The starting design was a 112-residue nanobody set against phosphoribosylanthranilate isomerase from Bacteroidota. A structure prediction model produced every structure and binding outcome described here, and none was measured.

Target sequence: MSLKTFVKISAINNLSDARYCAGMYVNLMGFNLEENQPNYISPEKFGEITSWLSGLEYVGEFENSHPDSILETLKSYPDIKYIEIQEEIHLKMLVNSSYGLILKQNIKDVDDLEDLITKSQSYSDHDVTLHLVSETLHLDDSILEKIKALSEKCQVLLGFGLEANSIENIIEKTKIRGISLQGGDEIKPGLKDFDELADILEALEIDN

Starting nanobody: EVQLVESGGGLVQAGGSLRLSCVASGILVEYAKLAWYRQPPGNERDWVATILNENIKYADSVKGRFTVSRDNAKNTLYLQMNSLEPEDTATYYCWDKLRRIWGQGTLVTVSS

In silico complex, binder last:
């Protein structure tokens, strides 16, 4: 059993959701590792959640921690193999680490997408994967064309505008590597967090 | 489970041709950034080629002789190797850039 695309689940904070997503064969599972954040997952809780899981890999998620602090923190999470950050300037200090690198970018308008396209060769050269999120953009044809242009140069995980009935078409049109779905307790206006995640995963399921 | 399985290696005379296959499971080759690497006996792995969408890059040492392609229906990446030289002798690996997963490799021996 597998999924029709690569799937990362962001901000996992409990065993029940983690087991469901692992049972659906998601590829990456992210945990917030910044102590000063309400969604923080301690090394002890991380171990409790992940001891029940297999077949996937783990992402340490950070908002604005300095790379030195990130690397020190990860000593307490030896099973994590990926770092997700939001501050592009911090990439320089992490590209020679042994970790896979994901750069999470909040896209507010078309100009943000065009800026990423301009930088896309550098992301590709350093094997940085982009994770795109947005609270304001909709996936119209213009936005989809920009995402396609970005995906031609570097790997993209699309983290907004996802619906079960359109997800396969979006993947084909944009050639993205995969998607990211929000876990945890965060609820966006007009969305049921877990029910919509489950509907998308079911639409992507490949039965044998 | 994500797996990459290489095949098609063997013994070939200099000047000959060989096609390698990398069959993937758990990922779709169409959307993945994939690469071919090779490891000559007693040496480190050398980059051979990378493909993402329609963008293909080759190492200078293989340009014009090697061609990467894929068959999305079979979820398979190919490396067509022409005009082989003894220096092309190596174990050839495919690699998924995002998953950071290697296949088991397939040995190519080019006799002079």
């Amino acid at each position: 059993m597998s999924l029709k695309t690569f799937v990362k689940i962001s901000a996992i904070n409990n065993l029940s959701d983690a087991r469901y997503c692992a049972g659906m064969y998601v590829n990456l599972m992210g945990f917030n590792l910044e102590e000063n954040q309400p969604n923080y997952i301690s090394p002890e809780k991380f171990g409790e959640i992940t001891s029940w899981l297999s077949g996937l890999e783990y992402v340490g998620e950070f908002e604005n921690s300095h790379p030195d602090s990130i690397l020190e923190t990860l000593k307490s999470y030896p099973d994590i193999k990926y770092i997700e950050i939001q501050e592009e300037i911090h990439l320089k200090m992490l590209v020679n680490s042994s970790y896979g690198l994901i750069l999470k970018q909040n896209i507010k308008d078309v100009d943000d997408l065009e800026d990423l396209i301009t930088k896309s060769q550098s992301y590709s050269d350093h094997d940085v994967t982009l994770h795109l999120v947005s609270e304001t953009l909709h996936l119209d044809d213009s936005i989809l064309e920009k995402i396609k242009a970005l995906s031609e140069k570097c790997q993209v995980l699309l983290g907004f505008g996802l619906e079960a009935n359109s997800i396969e078409n979006i993947i084909e049109k944009t050639k993205i590597r995969g998607i990211s779905l929000q876990g945890g307790d965060e609820i966006k206006p007009g969305l049921k967090d877990f029910d919509e995640l489950a509907d998308i995963l079911e639409a992507l399921e490949i039965d044998n | 489970e994500v797996q990459l399985v290489e095949s098609g290696g063997g013994l070939v005379q200099a000047g000959g041709s060989l096609r390698l296959s990398c069959v993937a499971s758990g990922i779709l080759v169409e959307y993945a950034k994939l690469a071919w690497y090779r490891q000559p006996p007693g040496n480190e792995r050398d980059w051979v080629a990378t493909i993402l969408n329609e963008n293909i890059k080759y190492a200078d040492s293989v340009k014009g002789r090697f061609t990467v392609s894929r068959d999305n229906a079979k979820n398979t990446l190919y490396l067509q190797m022409n005009s082989l030289e003894p220096e092309d002798t190596a174990t050839y690996y495919c690699w998924d850039k995002l998953r950071r997963i290697w296949g088991q490799g397939t040995l190519v021996t080019v006799s002079s």

Residues are numbered sequentially along each chain, without an antibody numbering scheme. All three binder loops reached the target. In CDR1, Tyr31 lay against the target's Ile171 and Lys175, and Ala32 against its Arg177. Binder Lys33 formed a salt bridge with the target's Asp127 and hydrogen bonds with its Ser124 and Gln155. In CDR2, Leu52 rested on the target's Lys153 and Cys154. In CDR3, Asp96 and Lys97 paired with the target's Arg177 and Asp127 respectively, while residues 98 to 100 spread across its Phe6 and Tyr82.

## Trial 1: positions 31, 32, 52 and 53

Replacing binder Tyr31 with Leu, Ala32 with Asp, Leu52 with Ile and Asn53 with Lys gave a design that ranked far lower than the start. It had no reliable placement on the target. The replacements altered the CDR1 packing and also the CDR2 footing, where Asn53 had hydrogen-bonded to the backbone of the target's Ser151. With so much changed, no single cause could be assigned.

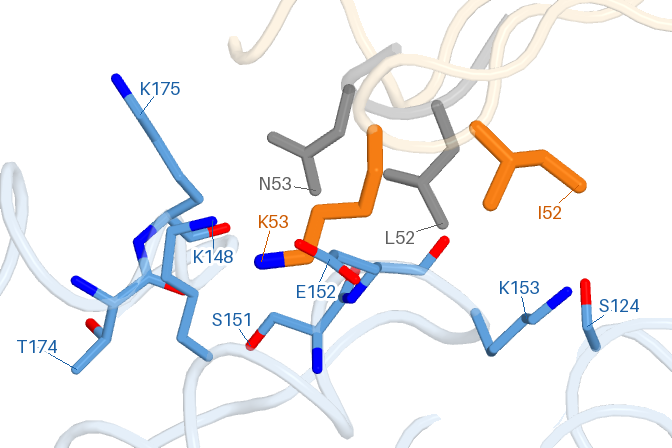
Leu52 to Ile and Asn53 to Lys overlaid on the earlier pose near target Ser151, Glu152 and Lys153, with old side chains gray, new ones orange and target residues blue. Here and below, any dashes link polar atoms that lie close in one sampled model; the text goes by what most predictions agree on, which may be fewer bonds.

## Trial 2: positions 33 and 100

Binder Lys33 to Tyr, together with Arg100 to Ala, ranked far lower, and the pose became uncertain. Tyrosine cannot supply the charge that lysine offered the target's Asp127. Alanine lacks the reach with which arginine covered the target's Tyr82 and Gly100. Either loss could have been responsible.

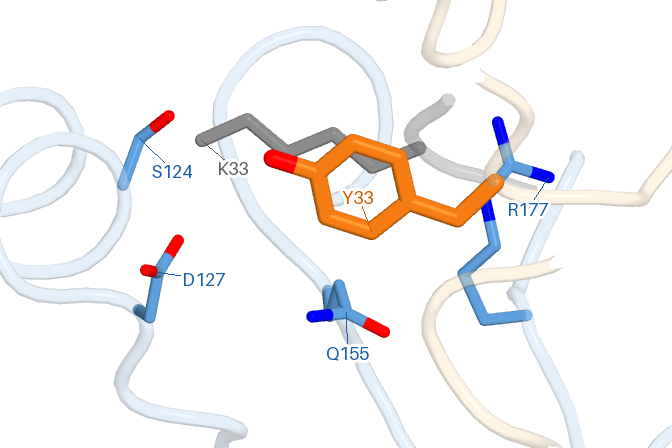
Lys33 to Tyr, with target Ser124, Asp127 and Gln155.

## Trial 3: positions 28 and 31

With binder Leu28 to Thr and Tyr31 to Phe, the design ranked higher and became the running best. Position 28 only grazed the target's Lys4, before and after. Phe31 gave up the tyrosine's hydrogen bond to the target's Glu172 but kept the packing against its Ile171 and Lys175, so the ring apparently mattered more than the hydroxyl. Binder Asn53 and Asn55 also gained contacts with the target's Glu152. The credit could not be divided between the two replacements.

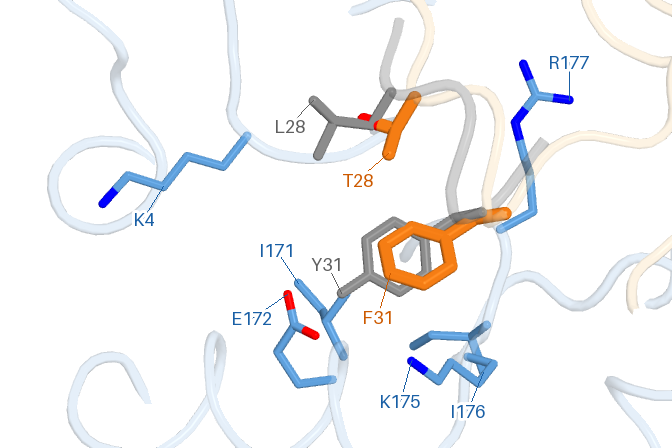
Tyr31 to Phe and Leu28 to Thr, with target Lys4, Ile171, Glu172 and Lys175.

## Trial 4: position 32

Binder Ala32 to Leu ranked far lower than the running best. The alanine methyl had sat directly against the target's Arg177, and with leucine there the model found no convincing arrangement. The likeliest reading was that this spot had too little room for a larger side chain.

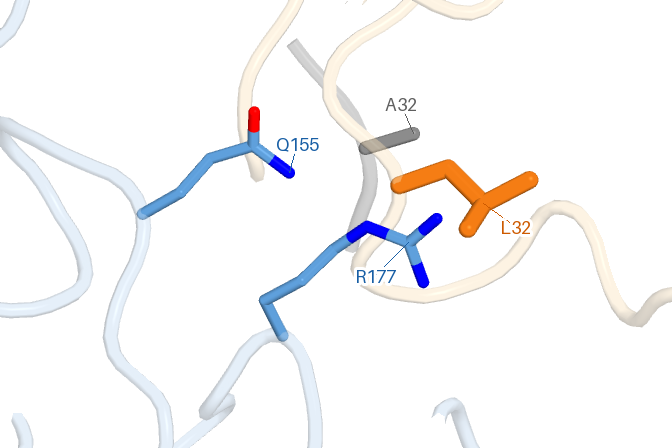
Ala32 to Leu beside target Gln155 and Arg177.

## Trial 5: positions 55 and 100

The next variant carried binder Asn55 to His and Arg100 to His. It ranked far lower and lacked a dependable pose. Asn55 had hydrogen-bonded to the backbone of the target's Glu152, and Arg100 had stretched over its Tyr82 to reach the backbone of its Ser98. A rigid imidazole may have been a poor substitute at either site.

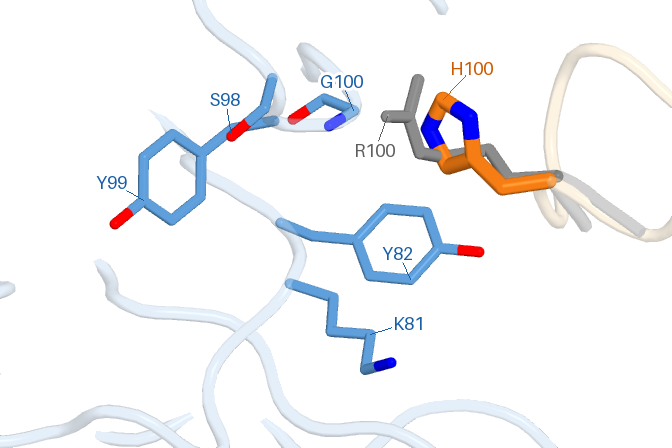
Arg100 to His overlaid on the earlier pose, with target Tyr82, Ser98 and Gly100.

## Trial 6: positions 57 and 96

Pairing binder Lys57 to Leu with Asp96 to Tyr sent the design far lower in the ranking, with no trustworthy complex. Both old residues had formed salt bridges, Lys57 with the target's Asp125 and Asp96 with its Arg177. Neither new side chain carried a charge, and this trial alone could not show which pairing mattered.

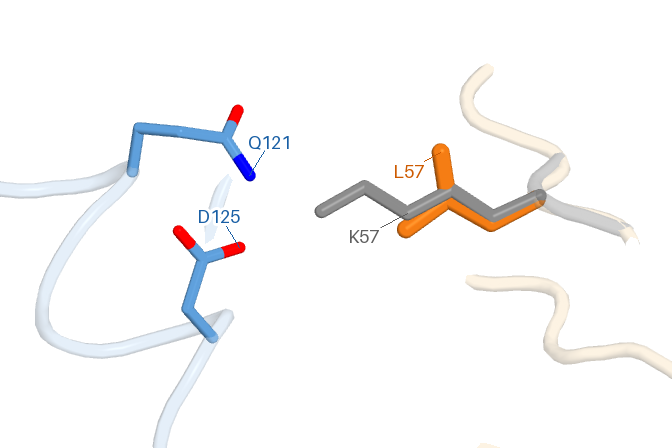
Lys57 to Leu overlaid on the earlier pose, near target Gln121 and Asp125.

## Trial 7: position 96

On its own, binder Asp96 to Val ranked far lower and left the nanobody without a settled position. Valine is close to aspartate in size but offers nothing to the guanidinium of the target's Arg177. This pointed to the carboxylate as an anchor, and its removal may have been enough to explain the previous trial.

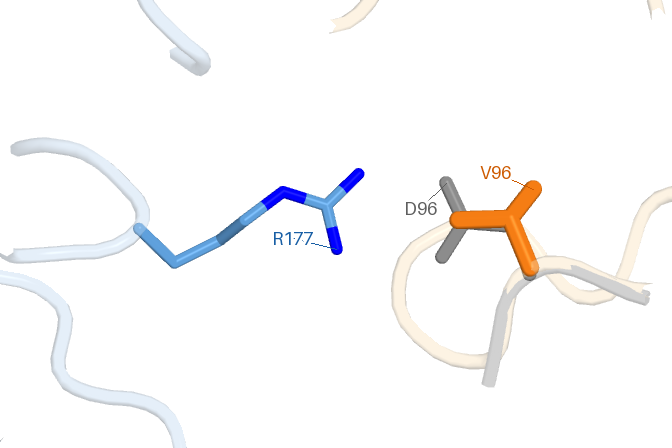
Asp96 to Val overlaid on the earlier pose, next to target Arg177.

## Trial 8: position 57

Binder Lys57 to Glu ranked higher, and it joined Thr28 and Phe31 in the running best. The salt bridge with the target's Asp125 gave way to two negative charges close together, which would ordinarily be unfavorable. The contacts did not explain the gain. They did show that this salt bridge was dispensable in the predictions.

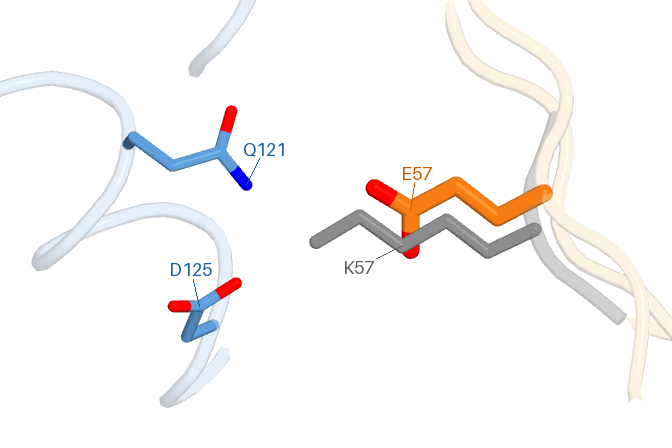
Lys57 to Glu, with target Gln121 and Asp125.

## Trial 9: position 52

Shortening binder Leu52 to Val produced a design that ranked far lower. Leucine had been lying across the target's Lys153, Cys154 and Gln155, whereas the valine variant could not be placed with confidence. Valine is also hydrophobic, but it is shorter and branches next to the backbone, so leucine's reach and shape probably counted.

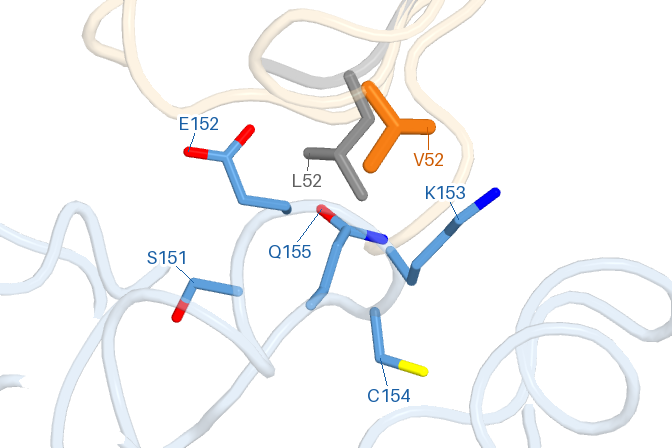
Leu52 to Val overlaid on the earlier pose, against target Lys153, Cys154 and Gln155.

## Trial 10: positions 33 and 99

The combination of binder Lys33 to His and Arg99 to Gln ranked lower. His33 still touched the target's Ser124 and kept the backbone hydrogen bond to its Gln155, but lost the hydrogen bonds to Ser124 and the salt bridge with Asp127. Gln99 kept the packing on the target's Phe6 and the backbone bond to its Tyr82, while removing a positive charge from near its Arg177. Position 33 therefore seemed the more likely cause, although it was not isolated.

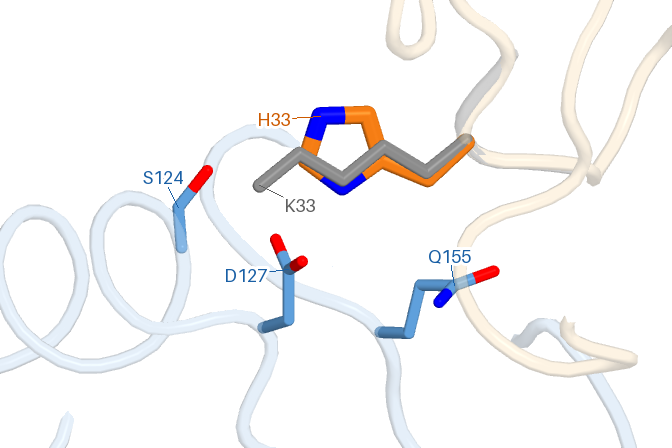
Lys33 to His, with target Ser124, Asp127 and Gln155.

## Trial 11: positions 32, 97, 98 and 99

Binder Ala32 to Asp, Lys97 to Arg, Leu98 to Phe and Arg99 to Gln together ranked far lower. No clear binding mode emerged. Leu98 had nestled among the target's Phe6, Thr129 and Arg177, where a ring might not fit, and Asp32 enlarged a position that already looked cramped. Arg97 preserved the charge that had paired with the target's Asp127, but its own effect was hidden among the others.

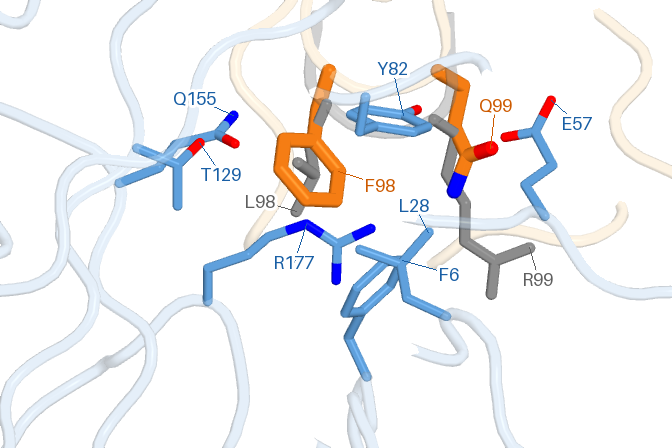
Leu98 to Phe and Arg99 to Gln, with target Phe6, Tyr82, Thr129 and Arg177.

## Trial 12: positions 33, 53, 96 and 98

A design with binder Lys33 to Arg, Asn53 to Ile, Asp96 to Tyr and Leu98 to Phe ranked far lower, and its placement was doubtful. It removed the acidic partner of the target's Arg177, along with the amide through which Asn53 had hydrogen-bonded to the target's Glu152. Losing Asp96 could have sufficed, so little was learned about Arg33 or Phe98.

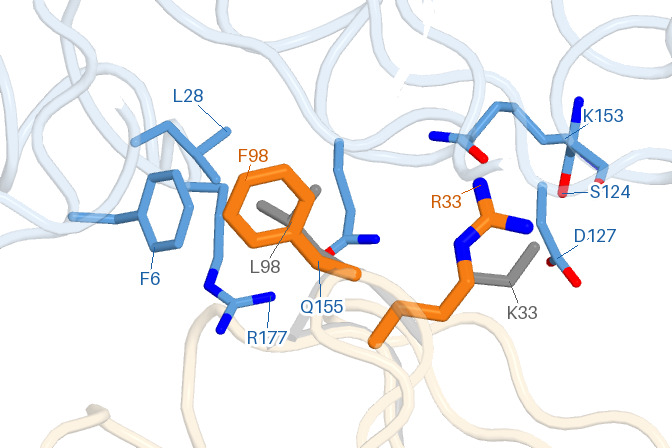
Leu98 to Phe and Lys33 to Arg overlaid on the earlier pose, with target Phe6, Ser124, Asp127 and Arg177.

## Trial 13: positions 53 and 98

When binder Asn53 went to Lys and Leu98 to Gly, the design ranked far lower and had no credible pose. Glycine stripped away the side chain that had filled the space by the target's Phe6 and Thr129, and probably loosened CDR3. Lys53 might have paired with the target's Glu152, but several target lysines also lay nearby. Either replacement could have done the damage.

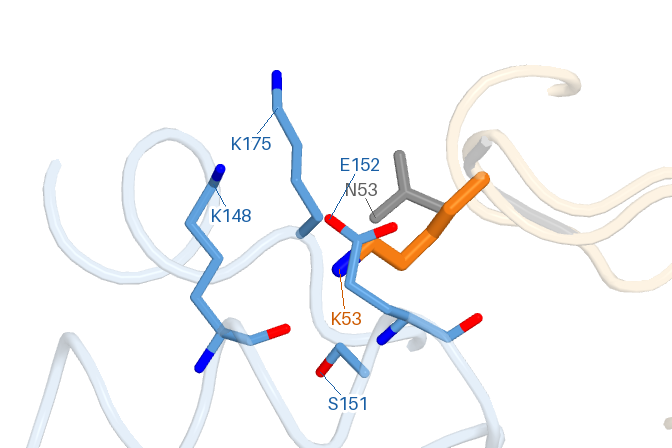
Asn53 to Lys overlaid on the earlier pose, among target Lys148, Glu152 and Lys175.

## Trial 14: position 32

Binder Ala32 to Leu, now on the background containing Glu57, ranked far lower again. The close fit of alanine against the target's Arg177 once more gave way to an uncertain complex, which supported the inference that space here was tight.

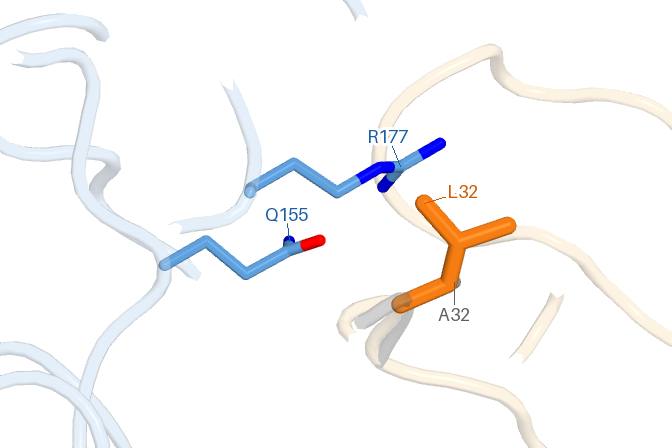
Ala32 to Leu overlaid on the earlier pose, beside target Gln155 and Arg177.

## Trial 15: positions 29, 54, 99 and 100

Binder Val29 to Ile, Glu54 to Asp, Arg99 to Leu and Arg100 to Met ranked higher as a set, and all were carried into the running best. Position 29 made no persistent target contact in either form. Glu54 had only brushed the target's Glu152. Asp54 sat near that like charge but formed a salt bridge with the target's Lys175, while binder Glu30 lost its own bridge to that lysine.

Leu99 kept the contacts with the target's Phe6 and Tyr82 without putting a positive charge near its Arg177. Met100 gave up the hydrogen bond to the target's Ser98, but still covered its Tyr82 and Gly100 and now packed against its Lys81. Both new CDR3 residues made backbone hydrogen bonds to that lysine, and binder Ile27 came to rest on the target's Phe6. Uncharged, flexible side chains plausibly suited this aromatic patch bordered by basic residues, though no replacement was tested alone.

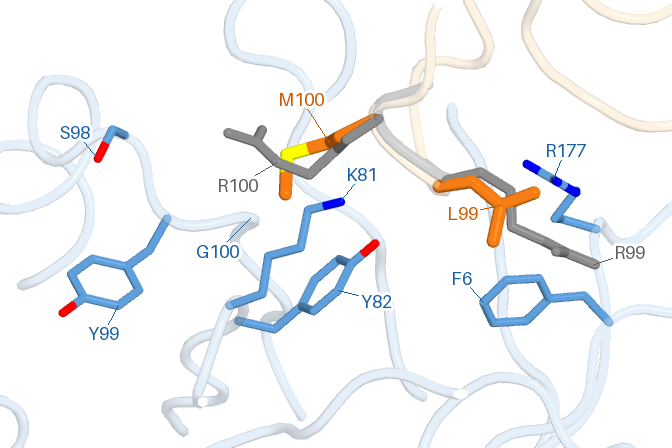
Arg100 to Met and Arg99 to Leu, with target Phe6, Lys81, Tyr82 and Arg177.

## Trial 16: positions 27 and 96

Binder Ile27 to Val with Asp96 to His ranked far lower. Val27 only skimmed the target's Phe6, and His96 made a hydrogen bond to the target's Arg177 in place of the salt bridge. Binder Thr28 and Glu30 gained backbone bonds to that arginine, but Leu98 lost its packing against it, and Met100 lost its bond to the target's Lys81. Given the valine result at position 96, the missing negative charge was the likelier cause.

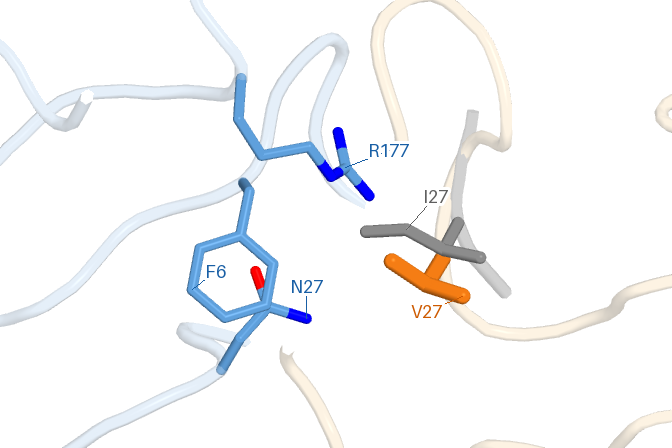
Ile27 to Val, with target Phe6, Asn27 and Arg177.

## Trial 17: positions 28 and 33

Returning binder Thr28 to Leu while changing Lys33 to Gln gave a design that ranked lower. Leu28 packed against the target's Lys4, and binder Glu30 regained its salt bridge with the target's Lys175, but Ile27, Phe31 and Asn53 each lost a contact. Gln33 still hydrogen-bonded to the target's Ser124 and Gln155, yet no longer engaged Asp127 or the Ser124 backbone. As with histidine, the lost charge was a plausible cause, although Leu28 may have contributed.

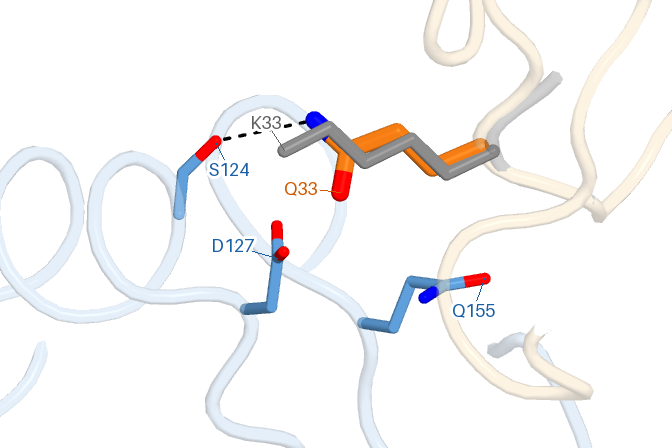
Lys33 to Gln, with target Ser124, Asp127 and Gln155.

## What the predictions favor

The best design overall came from trial 15. It ranked far higher than the start and had a confidently predicted interface. It carried Thr28, Ile29, Phe31, Asp54, Glu57, Leu99 and Met100.

Final nanobody: EVQLVESGGGLVQAGGSLRLSCVASGITIEFAKLAWYRQPPGNERDWVATILNDNIEYADSVKGRFTVSRDNAKNTLYLQMNSLEPEDTATYYCWDKLLMIWGQGTLVTVSS

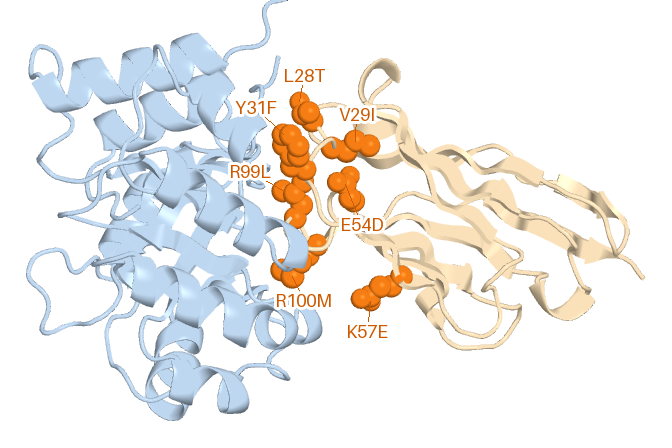
The final complex, with the target pale blue, the binder pale orange and side chains that differ from the start shown as orange spheres.

The predictions favor a binder built around the target's Arg177, with a carboxylate at binder position 96 to pair with it and a small alanine at 32 to fit against it. They also favor a leucine at 52 lying over the target's Lys153 and Cys154. Single replacements support each of these choices. Lysine at 33, which joins the target's Ser124, Asp127 and Gln155, and leucine at 98, by its Phe6 and Thr129, look important too, though they were only changed alongside other residues. The same caution applies to binder Lys97, the other partner of Asp127, and to the hydrogen-bonding Asn53 and Asn55.

Around that core, the higher-ranking combinations had an aromatic ring at binder position 31 against the target's Ile171, an aspartate at 54 facing its Lys175, and long uncharged side chains at 99 and 100 over its Phe6 and Tyr82. Glutamate was preferred to lysine at 57, for reasons the contacts did not reveal. The predictions argue against adding bulk at 32, shortening 52 or removing the charge at 96, and probably against removing the charge at 33.